The surface that this minibinder covers on the Elusimicrobiota transcription elongation factor GreA is made largely of strands and loops. An exposed strand offers an isoleucine, a phenylalanine and backbone available for hydrogen bonding. One nearby loop presents a proline and a glutamate, while another stretch carries lysines.

Target sequence: MEKYYLSRKNYEKLREDLTALKEIKAKLSLEIGEAAQQGDLRENAEYAAAKSRQEETLVKIQDLEQKLRNAQITDDIQVDKSEARIGATVTVHDISADIDFTYTLVGSMESNPEKGLLSVQSPLAVSILGKKEGEEFEAVLPKGKKMYKLVKLEYK

Starting binder, 64 residues: PSAEDRVVDAVIAPFDGDPDDEETLRRLLRELRRRFPGKSPQELQAQLFREHPEVMERYRRAQQ

Predicted complex (target, then binder):
């Protein structure tokens, strides 16, 4: 069972998101019941649409519940700032391309690729977490494995 | 591989592995490199996301 690392703020955000999803599920259950009281084809289509949305919502609820069950809050970890964790700004060197990228490691809900805010759940970030400045490491990316070096690690 | 190919490959490496999406991304990045020859690879990646929000959204989903 893999641990899911996040800040206290993001943990609370996920809990709020879970609550909102459960409210949506409850509203969909009412819509399903209302649609089921009607017998024409249009109301059958509304029933099918509401059921499909409820199934999607349930999957999201189960995913969030699993993440929260396996969550480890990083704010409370005795911080060894010599290694990369959520909240760090890192510069990684793509060894084969000889190119540096700078990312700030954030929770999944704060991800913003345009601004270099890299989700800690991303394949690249999973490979960076726990690494120390100067360490070479292998990232398992969707297109294959790549070698990187953590050339700068800082907390702002 | 050429220097250009290495740059493009490095920029797209975090994206999911959809082959149809990869060819489009390579074309867009080559165009951006021509339009902005002074931008670093990471600046080109940011520009790609700014000009193509649909790409940014796919990238964001892949990292969740």
């Amino acid at each position: 069972m893999e641990k899911y690392y996040l800040s206290r703020k993001n943990y609370e955000k996920l809990r709020e998101d879970l609550t909102a999803l459960k409210e949506i599920k409850a509203k969909l259950s009412l819509e399903i019941g209302e649609a089921a009281q009607q017998g024409d084809l249009r109301e059958n289509a509304e029933y099918a649409a509401a059921k499909s949305r409820q199934e999607e919502t349930l999957v999201k609820i189960q995913d969030l519940e699993q993440k929260l069950r396996n969550a480890q809050i990083t704010d409370d970890i005795q911080v060894d700032k010599s290694e990369a964790r959520i909240g760090a700004t890192v510069t990684v060197h793509d060894i084969s391309a000889d190119i540096d990228f700078t990312y700030t490691l954030v929770g999944s809900m704060e991800s913003n690729p345009e601004k270099g805010l890299l989700s800690v759940q991303s394949p690249l970030a999973v490979s960076i977490l726990g690494k120390k400045e100067g360490e070479e490491f292998e990232a398992v990316l969707p297109k294959g494995k790549k070698m990187y070096k953590l050339v700068k690690l800082e907390y702002k | 591989p050429s220097a250009e190919d290495r740059v493009v490959d490095a920029v797209i490496a975090p994206f999911d592995g959809d082959p149809d999406d990869e060819e489009t991304l390579r074309r867009l990045l080559r165009e951006l490199r021509r339009r902005f020859p002074g931008k670093s690879p990471q600046e080109l990646q940011a520009q790609l996301f700014r000009e193509h929000p649909e790409v940014m959204e796919r990238y964001r989903r892949a990292q969740q």

Every structure and binding effect described here came from computer modelling, not from measurement.

In the starting model, binder helix 1 laid R6, V7, A10 and A13 against target A97, I99, F101 and K146, respectively, and E22 on helix 2 formed a salt bridge with target K143. Helix 3 put P41 and Q42 on the exposed strand and A46, F49 and R50 at the target's P113–E114 loop. Helix 4 gathered M56, Y59 and R60 around that same proline. Each variant was compared with the working design, initially this starting sequence.

V11I+I12E+Q42N weakened predicted binding. On helix 1, I11 made fuller contact with target F101 and E12 gained a salt bridge to target K143. The shorter N42 kept the glutamine's hydrogen bond to the backbone of target T102 but lost its packing against that residue. That loss may have outweighed the gains, though the three substitutions were not separated.

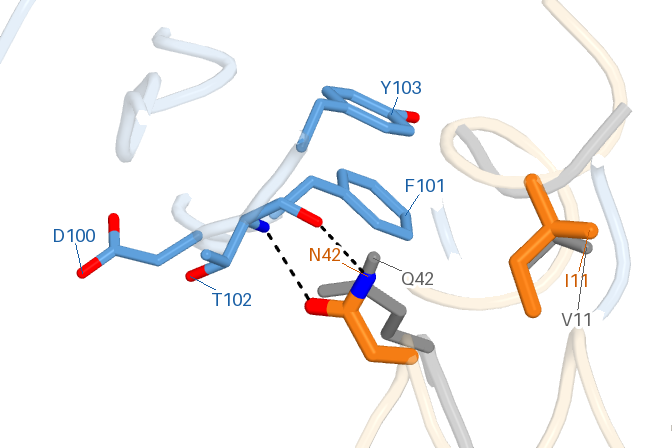
Q42N and V11I are shown with old side chains in gray, new ones in orange, and target D100, F101, T102 and Y103 in blue. Throughout, dashed lines are the polar contacts of just the one model drawn; the text follows the consensus of the predictions, so the two can differ.

I12E+Q42N+F49L was also expected to hurt. The binder settled in a different orientation, where none of the new side chains held on to the target. Q42 had rested against target F101 and T102, and F49 against P113 and E114, so trimming both plausibly loosened helix 3.

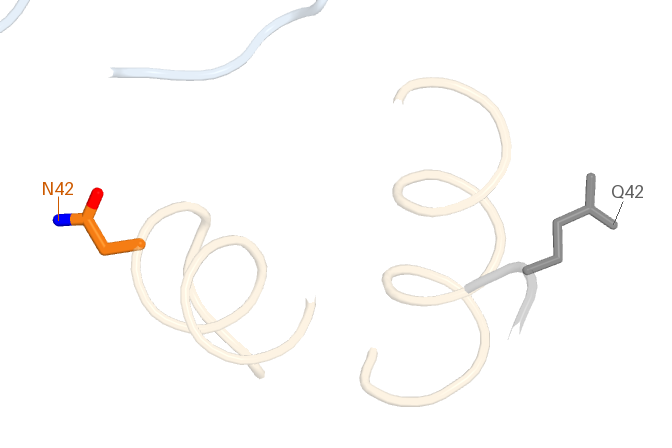
Q42N is shown with the old binder laid onto the new pose and no target residue near enough to draw.

With I12E+E22D+Q42N, predicted binding was much weaker. The binder could not be placed reliably, so the fate of the E22 salt bridge to target K143 and the Q42 hydrogen bond to target T102 could not be read.

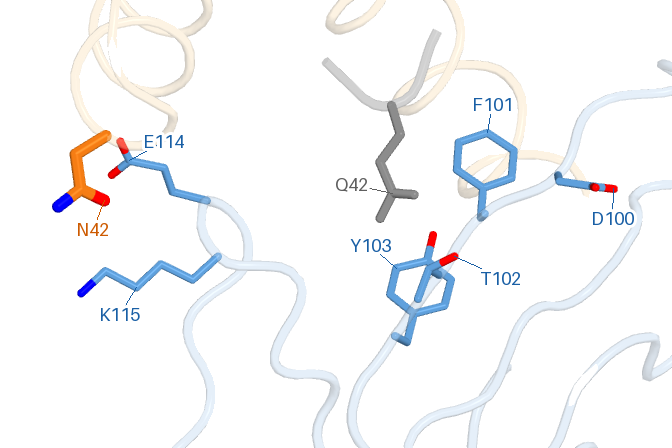
Q42N, with the variant laid onto the earlier pose, is shown near target F101, T102, Y103 and E114.

Q42V alone was expected to hurt badly, and left the binding geometry uncertain. Valine is short, branches close to the backbone and has no amide, so it cannot reproduce glutamine's side-chain hydrogen bond to the target T102 backbone. This suggested that both reach and polarity mattered at this helix 3 position.

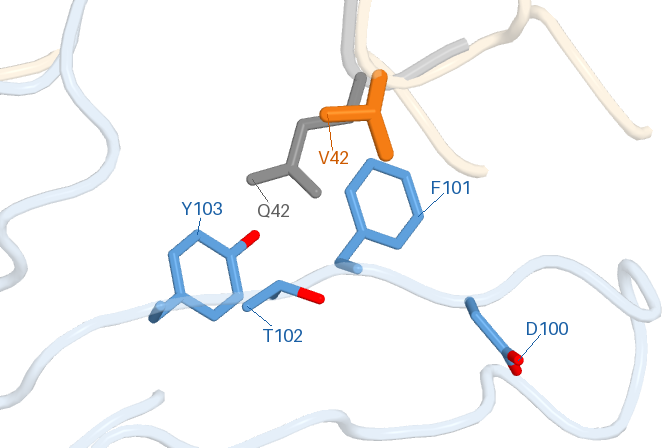
Q42V is shown beside target D100, F101, T102 and Y103.

A10E+P14L+A46Q sharply weakened predicted binding and gave no dependable placement. The two alanines had sat against target F101 and E114, where larger side chains may not fit, and P14 may have stiffened the loop after helix 1. Any of these could have been responsible.

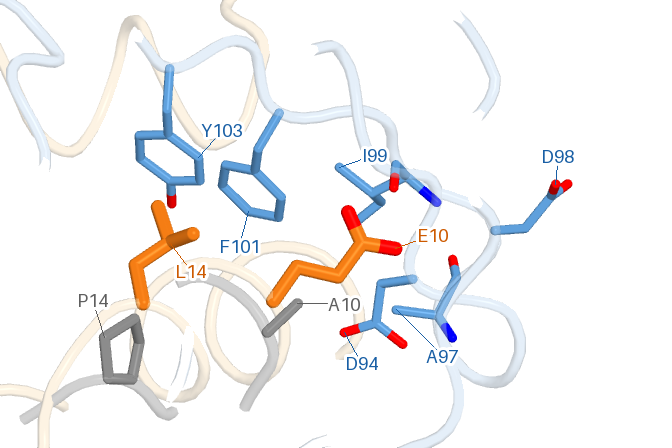
A10E and P14L, with the variant laid onto the earlier pose, are shown near target D94, I99, F101 and Y103.

F15M+A46D+V55A likewise made predicted binding much weaker, with the complex poorly defined. Binder F15 had only grazed target P142 and K143, and V55 had no lasting contact. A46D put a carboxylate where alanine had touched target E114, making repulsion a reasonable suspect, although the other substitutions could have disturbed the binder's fold.

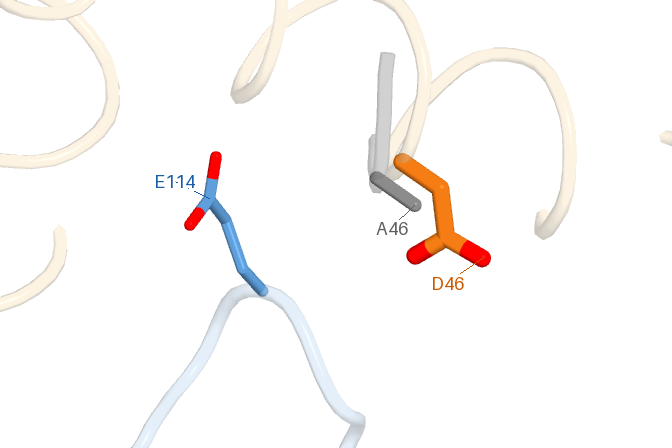
A46D is shown beside target E114.

R6H+V7I+D16T left predicted binding about the same and was not kept. I7 preserved the hydrophobic contact with target I99, and loop residue T16 made a main-chain hydrogen bond to the target K143 backbone. Meanwhile, H6 only brushed target A97 and binder A46 lost touch with E114, so gains and losses may have cancelled.

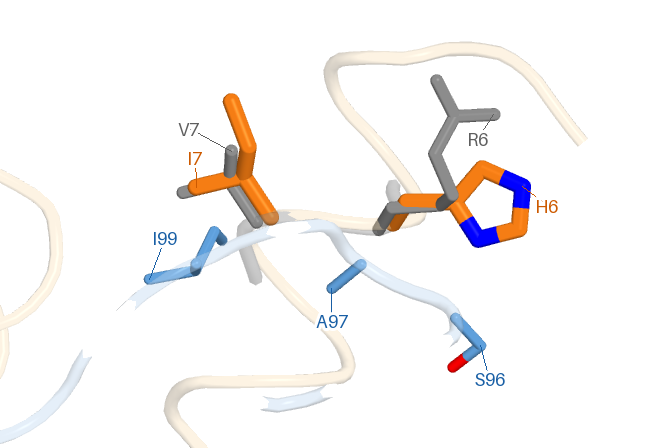
R6H and V7I are shown with target S96, A97 and I99.

A10S+G17N+R60Y was also expected to make little difference and was set aside. S10 stayed against target F101 and added a hydrogen bond to D94, suggesting room for a small polar group. N17 remained peripheral, while Y60 gave up the arginine's contact with target P113.

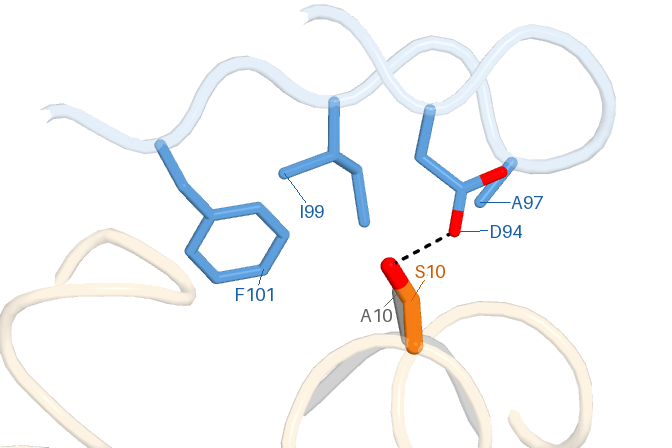
A10S is shown among target D94, A97, I99 and F101.

For R6P+Q42F+Q64H, predicted binding fell steeply, and no trustworthy arrangement emerged. Phenylalanine, like valine, cannot supply the Q42 hydrogen bond to target T102. Proline could also have distorted helix 1 where R6 had met target A97, whereas the terminal Q64 had little contact to lose.

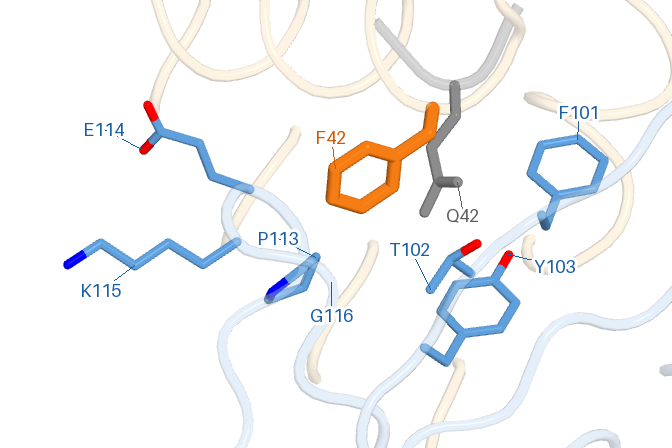
Q42F, with the variant laid onto the earlier pose, is shown near target F101, T102, Y103, P113 and E114.

I12E by itself was expected to hurt. The isoleucine had only skimmed target K143, and although glutamate could in principle pair with that lysine, the variant's position on the target was uncertain. The contacts did not explain the loss.

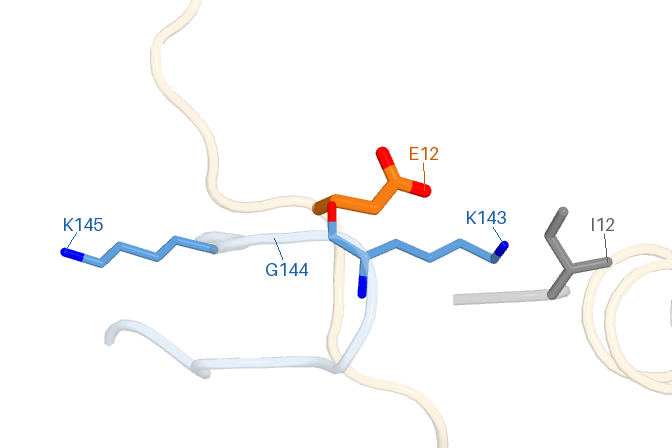
I12E, with the variant laid onto the earlier pose, is shown near target K143, G144 and K145.

F15W+R50K+Q63I gave weaker predicted binding. The larger W15 leaned on target K143, but K50 failed to keep the arginine's salt bridge to target E114. I63 also drew back from target S122, and binder M56 left P113. Extra contact at one loop apparently did not repay the losses elsewhere.

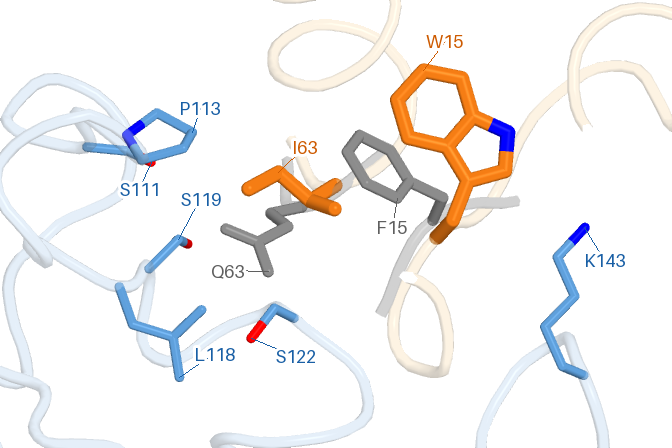
Q63I and F15W are shown with target P113, L118, S119, S122 and K143.

V11R+P41L+F49Y weakened predicted binding and shifted the binder's orientation. At the start of helix 3, L41 lay against target D100, F101 and T102, whereas proline had met I99. Y49 retained the ring's contacts with target P113 and E114, and R11 found no stable partner. No single substitution could be blamed.

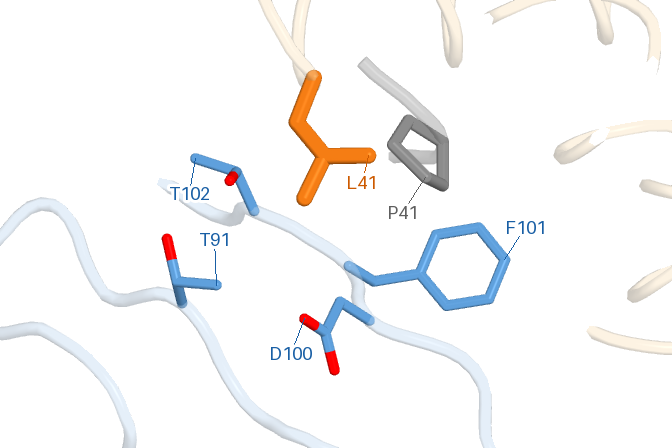
P41L is shown near target T91, D100, F101 and T102, with the old binder laid onto the new pose.

L29V strengthened predicted binding, and this variant became the working design. Neither leucine nor valine at this helix 2 position engaged the target. Elsewhere, however, binder P14, P41 and Q45 gained contacts with target L124, F101 and Y103, respectively, while Q63 lost target S122. The smaller side chain may have adjusted how the helices nested, seating the binder better on hydrophobic surface.

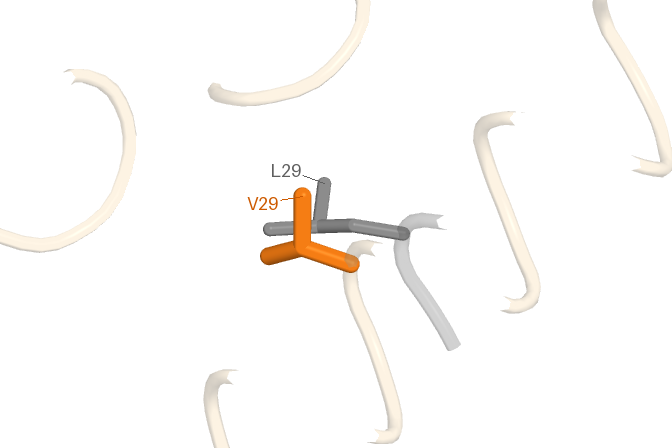
L29V is shown with no target residue close enough to draw.

On that background, A13S+F49L+M56R was expected to hurt. S13 still met target K146, but L49 covered only P113, where phenylalanine had also reached E114. R56 gave up methionine's contact with target P113, a nonpolar ring that offers nothing to a charged group. The newly gained contacts with target L124, F101 and Y103 disappeared too.

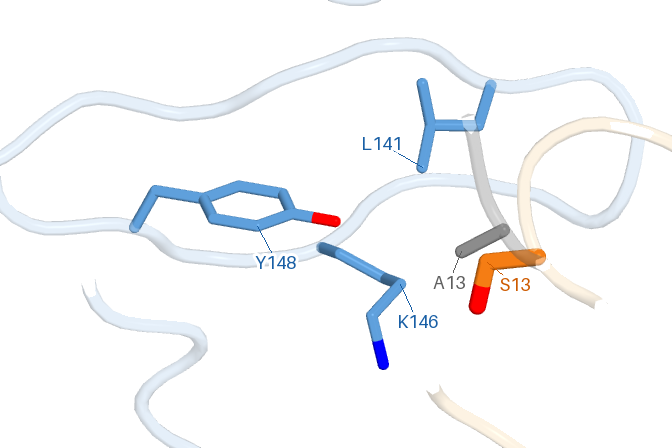
A13S is shown with target L141, K146 and Y148.

I12E+D16A+E23R was expected to help, and all three joined L29V in the working design. E12 formed a salt bridge with target K143. A16 lost the aspartate's contact with target P123 and only grazed P142, while position 23 stayed off the interface. Since I12E alone had been unfavorable in the starting sequence, context seemed to matter. Removing two acidic side chains may have made a new one easier to accommodate, but L29V may also have contributed, or the gain may have come from D16A or E23R themselves.

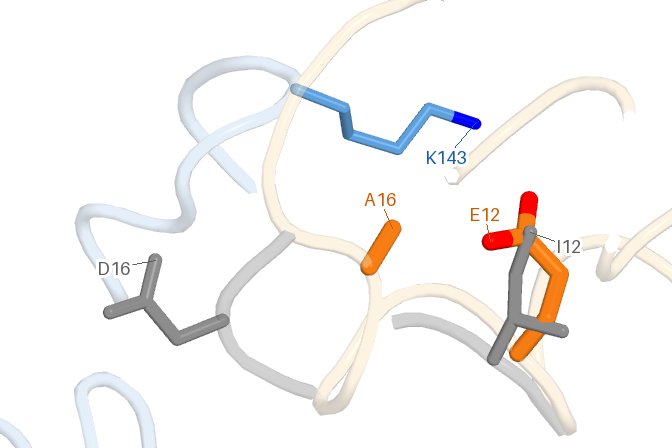
D16A and I12E are shown near target K143, with the old binder laid onto the new pose.

P1Q+E22D+R58L made predicted binding stronger again and was carried forward. D22 kept the packing and salt bridge with target K143, so the shorter acid still reached. Positions 1 and 58 did not engage the target before or after. Binder A62 and Q63 gained contacts with target P123 and Q121, while binder F15 withdrew from P113 and L118. L58 may have helped position the end of helix 4, but its effect was not isolated.

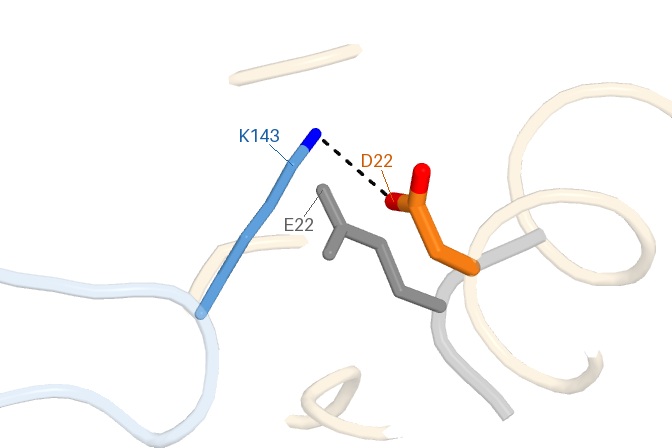
E22D is shown beside target K143.

P14L+Q42N+F49L was expected to hurt greatly. Locally, the changes looked modest: L14 added target Y103 to its L124 contact, N42 retained the glutamine's contacts, and L49 again lost target E114. Farther away, binder D9 lost its salt bridge to target K143, R50 its packing against E114, and Y59 its hydrogen bond to the S119 backbone. The cost may therefore have been spread across the interface.

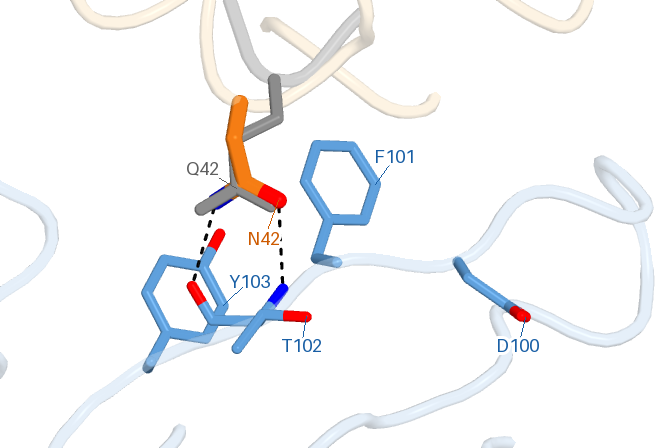
Q42N is shown with target D100, F101, T102 and Y103.

With D22I+Y59T+A62Y, predicted binding was much weaker. I22 still touched target K143 but could not pair with its charge. Y59 had lain against target P113 and L118 while hydrogen bonding to S111 and the S119 backbone, and the small threonine did none of this. Y62 reached target P142 as well as P123, but this and gains elsewhere apparently fell well short of compensating.

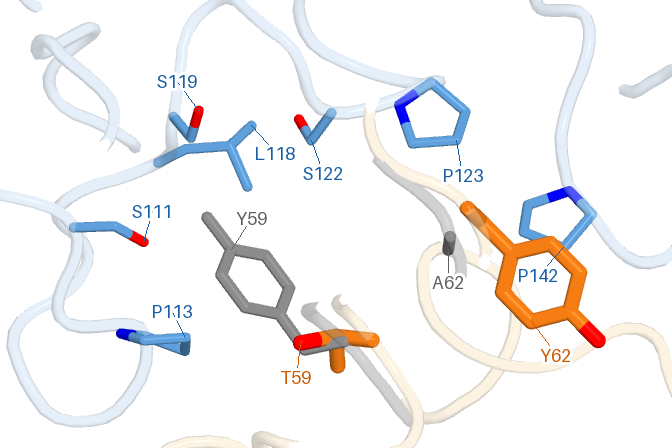
Y59T and A62Y are shown with target S111, P113, L118, S119, P123 and P142.

The best design overall was P1Q+I12E+D16A+E22D+E23R+L29V+R58L, with a confidently modelled interface and far stronger predicted binding than the start.

Final sequence: QSAEDRVVDAVEAPFAGDPDDDRTLRRLVRELRRRFPGKSPQELQAQLFREHPEVMELYRRAQQ

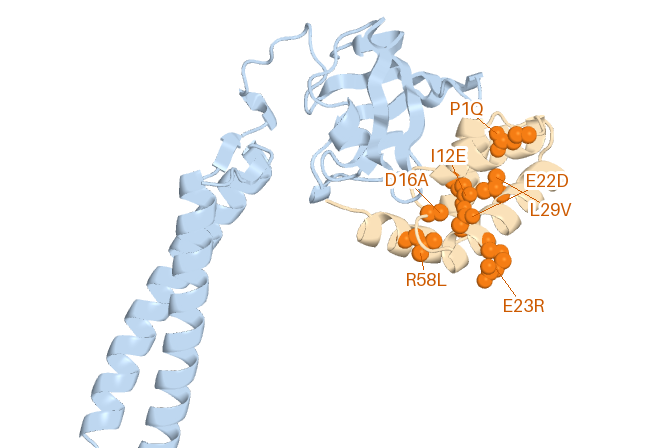
The final complex is shown with the target in pale blue, the binder in pale orange, and side chains that differ from the start as orange spheres.

Taken together, the predictions favored glutamine at binder position 42, lying against target F101 and hydrogen bonding to the T102 backbone. Every variant that replaced it fared worse, although only valine was tested alone. Around it, compact side chains at 7, 10 and 41 covered target I99 and F101, and Q45 hydrogen bonded to Y103. At the target's P113–E114 loop, the favored binder offered phenylalanine at 49, arginine at 50, methionine at 56 and tyrosine at 59, combining nonpolar cover with a salt bridge and hydrogen bonds. Target K143 was met by acidic residues at 9, 12 and 22, though glutamate at 12 was not helpful on its own. Behind the interface, valine was preferred to leucine at 29.

The changes to avoid, inferred mostly from combined substitutions, were replacing Q42 or P14, shrinking the aromatics at 49 and 59, removing the charge at 22, and putting large or acidic side chains at 10 and 46.